Scientist: The target is the transcriptional regulatory protein DevR (DosR) from Comamonadaceae.

Target sequence: MLLATILVEDSRTIRDNLIAALLEFADVEVLATAETASEAILAAARFAERWNLMILDLFLKEGSGLTVLRAFKERRSDQRIVVLTNYATPDIRSRCVMAGASAVFDKSTELEAFFDYLSA

Starting minibinder: SERRRRRLRRILEKLIFFLRIVLIAYRRFLRKRRALEAAGNPEEEAEERRRFDRFVRRSPRIFPPGLVEDLEELREEEREELLEEEQ

A model of the two together, with the target as the first chain:
């Protein structure tokens, strides 16, 4: 299944490494990247008919990933938002789920689980 | 230096993230190889080896452009500190 993806991550190094891994480990097409909450919202609107995966960091150059989550809590059933962020404490995970996240993964401790999730 | 140490730490964190990616790729390759060996499918095993080799070859950008930019910024901060000490 092709994952038409919006990648929201403000670090170029992290983005480049994630894209390489996504292309290798999963069937992914990267439609857009974003570094801020506003850019993510605009990209998701621009590709509203195409995207079915958003990989979302909570800590962005400007704004918060929670703002993006809330903006798209109502979405198509084929659209998943997967949070990939540092320091995913139980409180942060709960906030993400309440805001509509499909799944939450910690970059430091759950990176392999994140890729396994996408390829399942 | 505290500013320089923080920047170096961020650079190292990005490098560690990259190395985690490579290790994940290697572990996934090993798991696939074991499964294909058990199934007696040497053609698919050889293809997975070539796929992993290609991934590693493309990943020789051990210093992706963003990391190079971070290193260049660290050098500029050091130069600025030296100039400030001379003033």
């Amino acid at each position: 299944m092709l994952l038409a993806t919006i990648l929201v991550e403000d670090s170029r190094t992290i983005r480049d490494n994630l894209i390489a891994a996504l292309l290798e480990f999963a069937d992914v097409e990267v439609l857009a990247t974003a570094e801020t909450a506003s850019e993510a919202i605009l990209a998701a609107a621009r590709f509203a008919e195409r995207w079915n995966l958003m990989i979302l960091d909570l800590f962005l150059k400007e704004g918060s990933g929670l703002t993006v989550l809330r903006a798209f809590k109502e979405r198509r059933s084929d659209q998943r938002i997967v949070v990939l962020t540092n320091y995913a404490t139980p409180d942060i995970r709960s906030r993400c789920v309440m805001a509509g996240a499909s799944a939450v993964f910690d970059k430091s401790t759950e990176l392999e689980a994140f890729f396994d999730y996408l390829s399942a | 230096s505290e500013r320089r140490r923080r920047r170096l730490r961020r650079i190292l964190e990005k490098l560690i993230f990259f190395l985690r990616i490579v290790l994940i790729a290697y572990r996934r390759f090993l798991r696939k190889r074991r499964a294909l060996e058990a199934a007696g499918n040497p053609e698919e095993e050889a293809e997975e080896r070539r796929r992993f080799d290609r991934f590693v070859r493309r990943s020789p950008r051990i210093f992706p452009p963003g990391l190079v930019e971070d290193l260049e910024e660290l050098r500029e901060e050091e130069r600025e500190e030296l100039l400030e000490e001379e003033q």

All structures and binding outcomes here are computed predictions, not laboratory measurements.

The first trial makes the binder substitutions p.Lys14Leu, p.Arg20Leu and p.Arg28Glu. Lys14 touches target Thr13, Arg20 touches target Ser108, and Arg28 meets target Phe25 and Asp116. Does the variant bind less or more avidly than our reference, the starting design?

Colleague: Far less avidly, by prediction, with no reliable placement. Glutamate may turn the salt bridge with target Asp116 into repulsion.

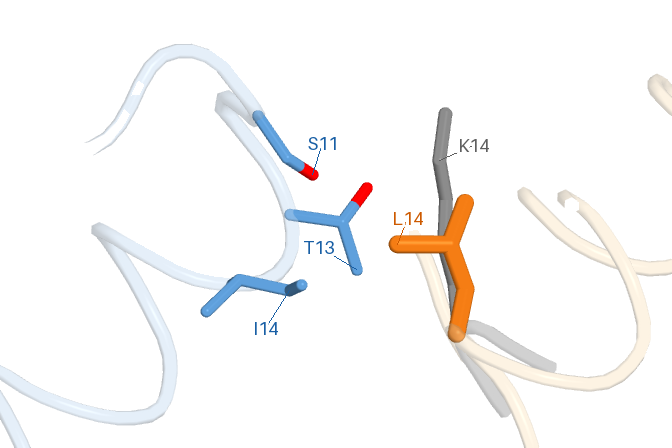
Binder p.Lys14Leu, old side chain gray and new orange, with target Ser11, Thr13 and Ile14 in blue. Each close-up shows one of several predicted models, with close polar atoms joined by dashes; some don't hold up in repeat predictions, and the text doesn't count them.

Scientist: Next come p.Phe18Leu, p.Arg20His, p.Arg31His and p.Phe55Asp. The first three positions meet target Asn17, Ser108 and Glu112 respectively, while Phe55 covers target Ala20, Ala21 and Glu24. How does this fare?

Colleague: Far worse, and the predicted complex is uncertain. Aspartate plausibly suits neither the target's nonpolar alanines nor its acidic Glu24.

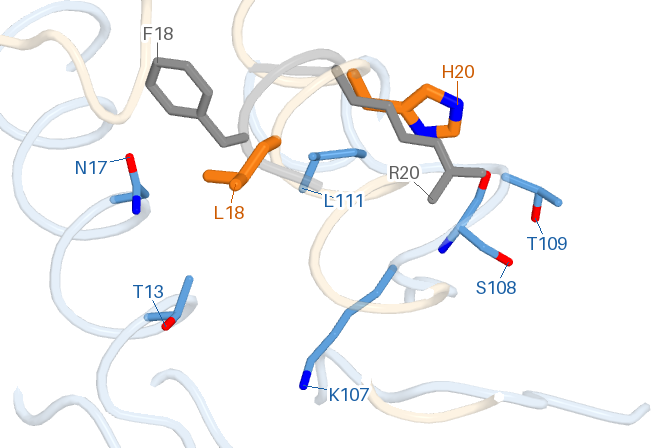
Binder p.Arg20His and p.Phe18Leu, with target Asn17, Lys107 and Ser108.

Scientist: Take p.Phe18Gln, p.Arg28Phe and p.Pro65Tyr. Phe18 touches target Asn17, Arg28 meets target Phe25 and Asp116, and Pro65 touches target Arg12. What happens to the interaction?

Colleague: It is predicted to loosen. Gln18 keeps its contact, Tyr65 only grazes its partner, and Phe28 lies against target Phe25 and Phe115. Binder Arg31 takes over the bridge to target Asp116, but binder Ile24 loses target Phe25, so the added ring may disturb existing packing.

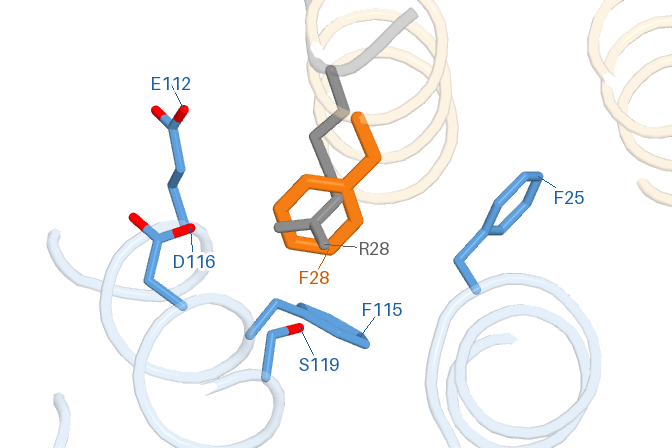
Binder p.Arg28Phe, with target Phe25, Phe115 and Asp116.

Scientist: Consider p.Phe18Ala and p.Ser59Gln. Phe18 rests on target Asn17, and Ser59 has no lasting contact. Beneficial, detrimental or neutral?

Colleague: Beneficial in the prediction, so this becomes the reference. Ala18 grazes target Asn17, Gln59 brushes target Asn17 and Ala20, and binder Glu69 loses its bridge to target Arg12. The ring seems dispensable, but these contacts don't explain the gain.

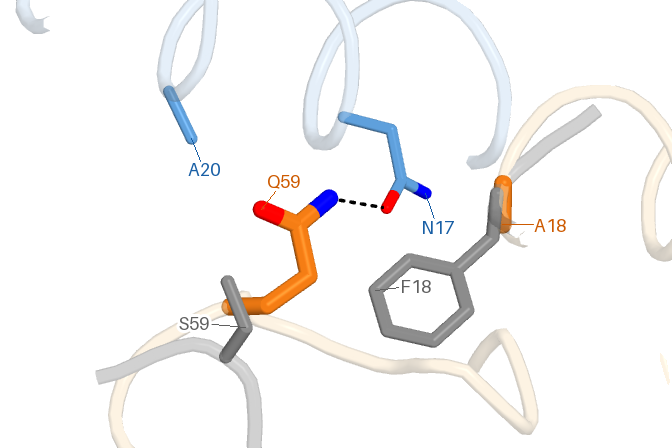
Binder p.Phe18Ala and p.Ser59Gln, with target Asn17 and Ala20.

Scientist: Now p.Phe17Ser, p.Arg27Ser and p.Arg51Lys. Phe17 nestles among target Ile14, Asn17, Leu18, Lys107 and Leu111, while the arginines pair with target Glu112 and Glu24 respectively. Is this an upgrade?

Colleague: No, a large predicted downgrade, without a dependable binding position. Serine probably leaves that largely hydrophobic pocket empty, and losing Arg27's charge may add to the cost.

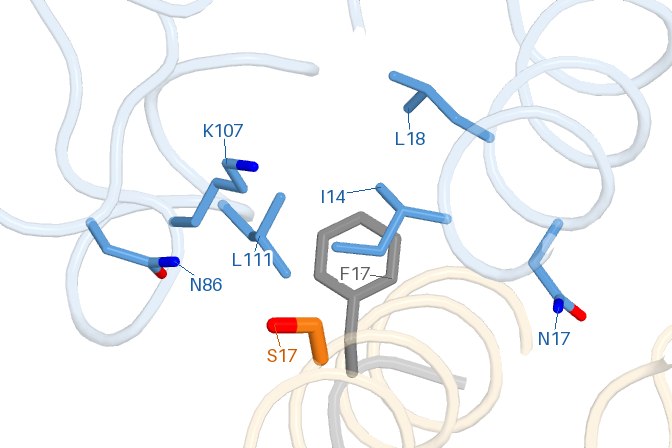
Binder p.Phe17Ser, with target Ile14, Leu18 and Leu111.

Scientist: This trial combines p.Glu13Asp, p.Phe17Arg, p.Arg31Thr and p.Arg61Gln. Glu13 hydrogen-bonds to target Tyr87, Phe17 fills the pocket, Arg31 pairs with target Glu112, and Arg61 skims target Asn17. Is binding less or more avid?

Colleague: Much less avid, as modelled, and no clear arrangement emerges. Arginine would put positive charge among hydrophobic side chains near target Lys107, a likely mismatch.

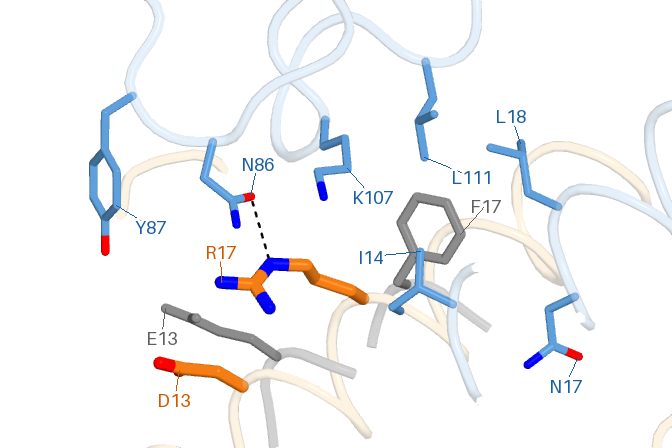
Binder p.Phe17Arg and p.Glu13Asp, with target Leu18, Tyr87 and Lys107.

Scientist: How do p.Ile24Glu, p.Arg27Tyr and p.Gln59Lys fare? Ile24 sits against target Phe25, Leu111, Glu112 and Phe115, Arg27 bridges to target Glu112, and Gln59 brushes target Asn17 and Ala20.

Colleague: Far worse, by prediction. Binder Glu24 loses target Phe25 and sits near the like charge of target Glu112, while Tyr27 and Lys59 make no lasting contact. Along the second helix, Arg54 replaces Arg51 as the partner of target Glu24. Adding an acid while removing a neighboring salt bridge probably destabilizes the hydrophobic patch.

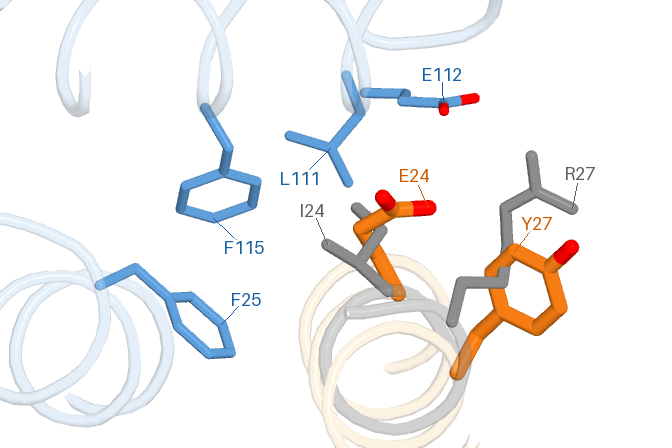
Binder p.Ile24Glu and p.Arg27Tyr, with target Phe25, Leu111, Glu112 and Phe115.

Scientist: What do p.Phe17Val, p.Arg27Lys and p.Arg28Tyr do to the interaction? Phe17 occupies the pocket, and the arginines bridge to target Glu112 and Asp116.

Colleague: They loosen the computed interaction greatly, leaving its geometry unresolved. Valine is hydrophobic but perhaps too short, and tyrosine cannot replace a salt bridge.

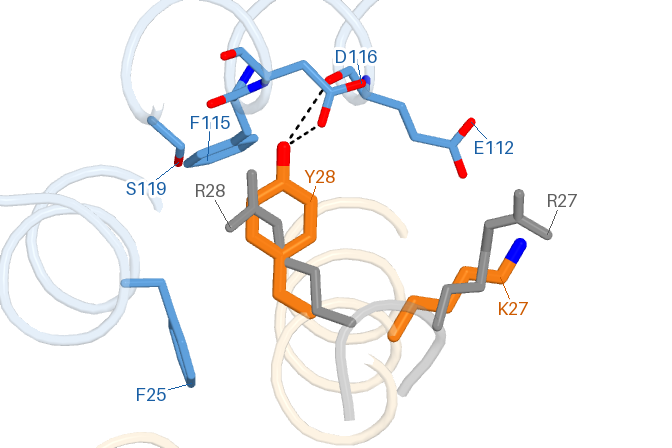
Binder p.Arg28Tyr and p.Arg27Lys, with target Phe25, Glu112 and Asp116.

Scientist: Choose a label for p.Arg20Ile, p.Arg31Ser, p.Arg61Glu and p.Pro65Lys. Arg20 hydrogen-bonds to the backbone of target Ser108, Arg31 pairs with target Glu112, and the others graze target Asn17 and Arg12 respectively.

Colleague: Neutral in the prediction, so the reference stays. Ile20 leans on target Ser108 and Leu111, Ser31 and Glu61 have no stable partners, and Lys65 grazes target Arg12. Arg31's bridge appears expendable, unless the new packing compensates.

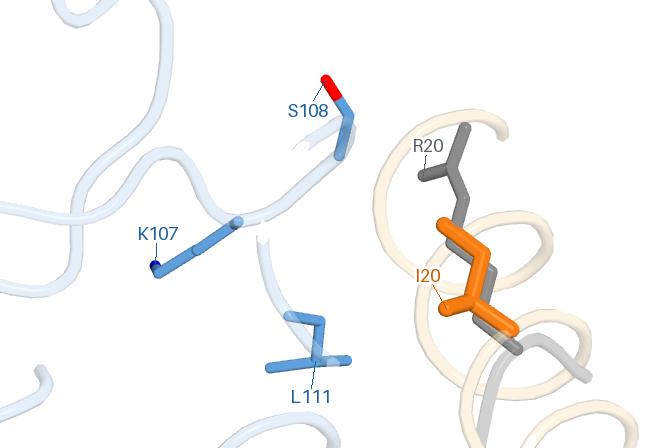
Binder p.Arg20Ile, with target Lys107, Ser108 and Leu111.

Scientist: Next are p.Phe17Met, p.Ala18Gly, p.Ile21Gln and p.Arg51Tyr. Phe17 holds the pocket, Ala18 skims target Asn17, Ile21 contacts target Ala21 and Phe115, and Arg51 pairs with target Glu24. An upgrade?

Colleague: No, a steep predicted downgrade, with no trustworthy docking. Glutamine brings polarity to a nonpolar contact, glycine can weaken a helix, and both Phe17's ring and Arg51's charge are gone. Any could contribute.

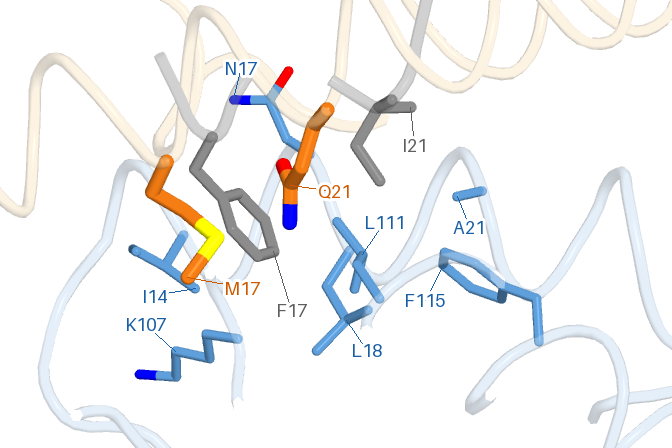
Binder p.Phe17Met and p.Ile21Gln, overlaid on the earlier design's pose, with target Leu18, Ala21 and Phe115.

Scientist: Take p.Arg20Asn, p.Glu37Arg, p.Glu47Arg and p.Phe63Leu. Only Arg20 consistently touches the target, at Ser108. Does this bind less or more avidly?

Colleague: More avidly, by prediction, and all four enter the reference. Asn20 keeps the hydrogen bond to the target Ser108 backbone, while the others still lack steady contacts. A shorter side chain may be easier to immobilize, or added positive charge may suit the acidic target, but neither effect is isolated.

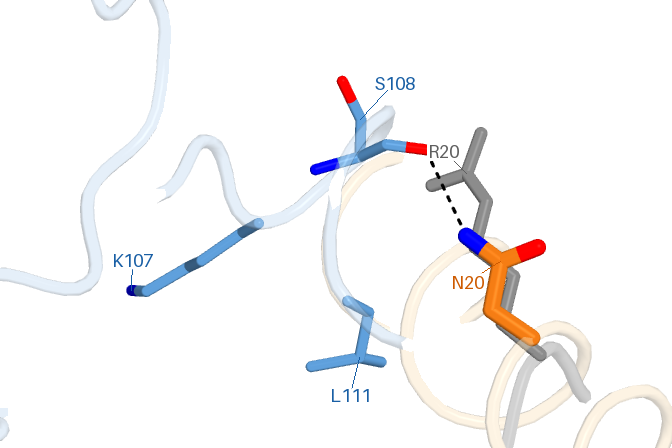
Binder p.Arg20Asn, with target Lys107, Ser108 and Leu111.

Scientist: How do p.Arg31Asn and p.Phe55Tyr fare? Arg31 pairs with target Glu112, and Phe55 covers target Ala20, Ala21, Glu24 and Phe25.

Colleague: Much worse, as computed. Asn31 disengages, Tyr55 retains only target Glu24, and binder Asn20 loses its hydrogen bond. Since losing Arg31 is tolerated in an earlier combination, the likelier cause is a hydroxyl that fits this nonpolar surface poorly.

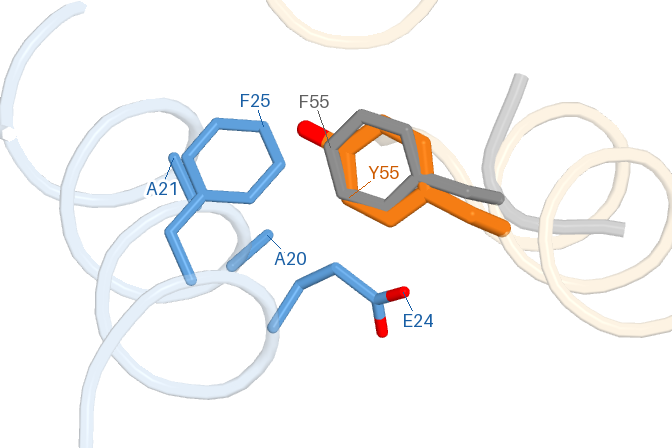
Binder p.Phe55Tyr, with target Ala20, Ala21, Glu24 and Phe25.

Scientist: Say what p.Phe17Tyr and p.Pro65Lys do. Phe17 sits in its pocket, and Pro65 now brushes target Thr13.

Colleague: They sharply loosen the predicted interaction. Tyr17 stays in the pocket but loses target Leu18, Lys65 has no lasting contact, and binder Asn20's hydrogen bond disappears. Because p.Pro65Lys also appears in the neutral trial, I suspect the pocket accommodates the hydroxyl badly.

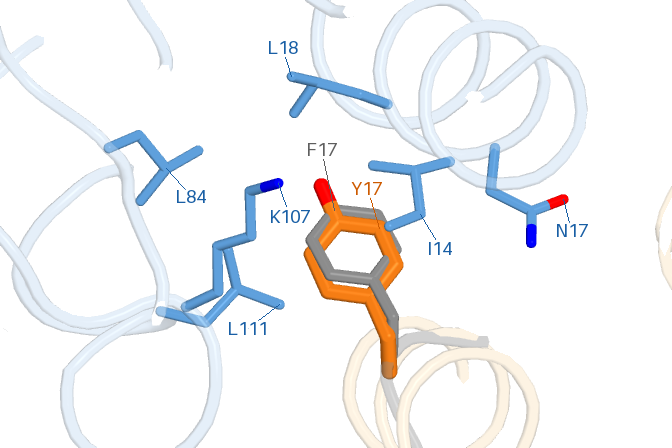
Binder p.Phe17Tyr, with target Ile14, Leu18, Leu84 and Leu111.

Scientist: Which label fits p.Ala18Glu with p.Ala25Val? Ala18 grazes target Asn17, and Ala25 rests against target Phe25.

Colleague: Detrimental, by prediction. Glu18 contacts target Asn17, and Val25 meets target Ala21 and Glu24 instead of Phe25. Binder Arg10 gains a bridge to target Asp10, but binder Arg28 and Arg31 lose theirs. The extra bulk may nudge the helix out of position.

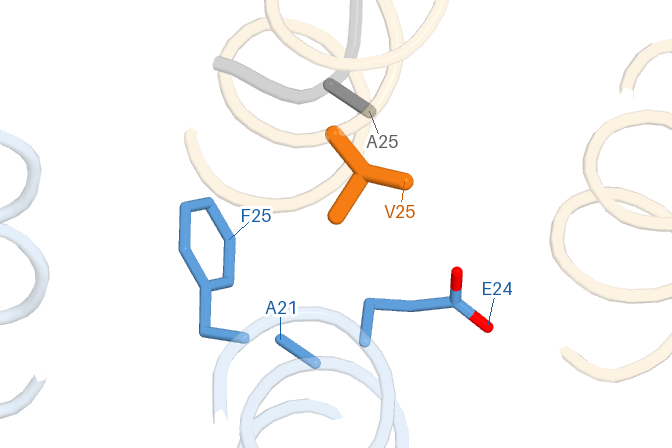
Binder p.Ala25Val, with target Ala21, Glu24 and Phe25.

Scientist: Now p.Arg9Gln, p.Phe17Pro, p.Arg51Met and p.Phe55Leu. Arg9 skims target Tyr87, Phe17 fills the pocket, Arg51 bridges to target Glu24, and Phe55 covers the patch around target Ala21. Is this an upgrade?

Colleague: No, a large computed downgrade, with no convincing bound position. Proline probably disrupts the first helix while vacating the pocket, and the second helix gives up a charge and a ring.

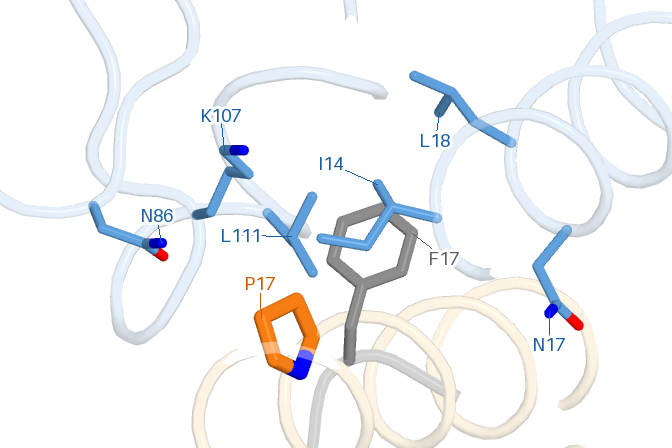
Binder p.Phe17Pro, with target Ile14, Leu18 and Leu111.

Scientist: Consider p.Ile21Glu, p.Ala25Phe, p.Arg27Tyr and p.Gln59His. Ile21 touches target Asn17 and Ala21, Ala25 meets target Phe25, Arg27 pairs with target Glu112, and Gln59 brushes target Asn17 and Ala20. Less or more avid?

Colleague: Far less avid in the prediction, which cannot place the binder reliably. Burying a charge at position 21 and crowding position 25 are both plausible causes.

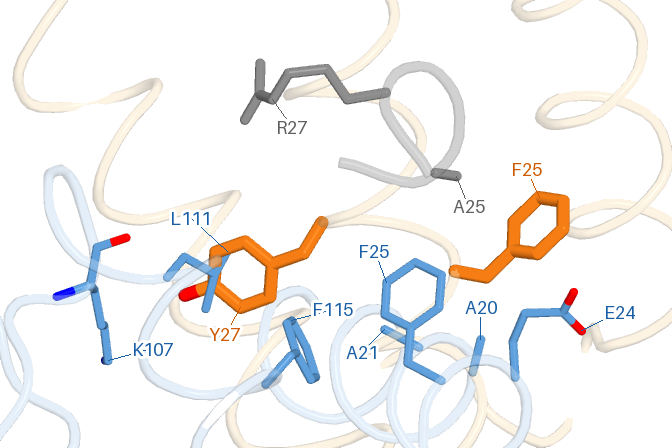
Binder p.Arg27Tyr and p.Ala25Phe, overlaid on the earlier design's pose, with target Ala21, Phe25 and Phe115.

Scientist: How do p.Arg7Tyr, p.Phe29Tyr and p.Pro60Gln fare? Pro60 grazes target Asn17, and the others have no regular target partner.

Colleague: Better, as predicted, making this the reference. None of the new side chains steadily contacts the target, and binder Arg31 loses its bridge. However, binder Gln59 now lies against target Asn17 and hydrogen-bonds with it. Removing the neighboring proline may free the backbone, though that change is not tested alone.

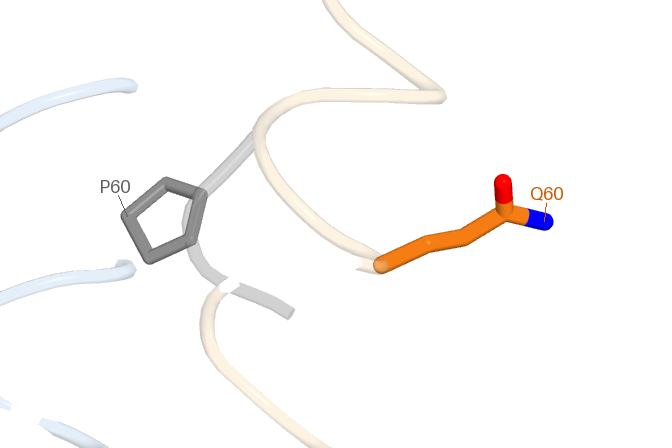
Binder p.Pro60Gln, the old binder overlaid on the new pose, with no target residue near enough to draw.

Scientist: Which design is best overall?

Colleague: This last one, predicted to bind far better than the start. It carries p.Arg7Tyr, p.Phe18Ala, p.Arg20Asn, p.Phe29Tyr, p.Glu37Arg, p.Glu47Arg, p.Ser59Gln, p.Pro60Gln and p.Phe63Leu.

Its sequence: SERRRRYLRRILEKLIFALNIVLIAYRRYLRKRRALRAAGNPEEEARERRRFDRFVRRQQRILPPGLVEDLEELREEEREELLEEEQ

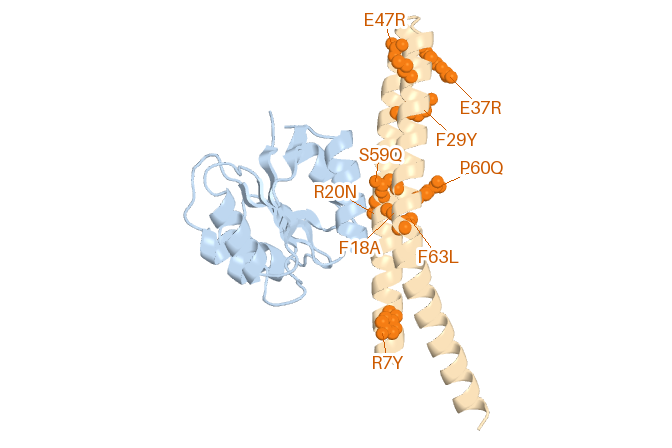
The final complex, target pale blue and binder pale orange, with side chains differing from the start as orange spheres.

Scientist: What does this target want from a binder?

Colleague: The predictions favor a closely fitted hydrophobic center. That means phenylalanine at binder position 17 among target Ile14, Leu18 and Leu111, isoleucines at 21 and 24, a small alanine at 25, and phenylalanine at 55 over target Ala20 and Ala21.

Around it, they favor binder Arg27, Arg28 and Arg51 opposite target Glu112, Asp116 and Glu24, and hydrogen bonds from binder Glu13, Asn20 and Gln59 to target Tyr87, Ser108 and Asn17, respectively. Binder positions 18, 20 and 31 appear more forgiving.

They disfavor charges or hydroxyls in the center, extra bulk at binder position 25, and acids facing the target's acids. Since every trial combines substitutions, each of these preferences remains an inference.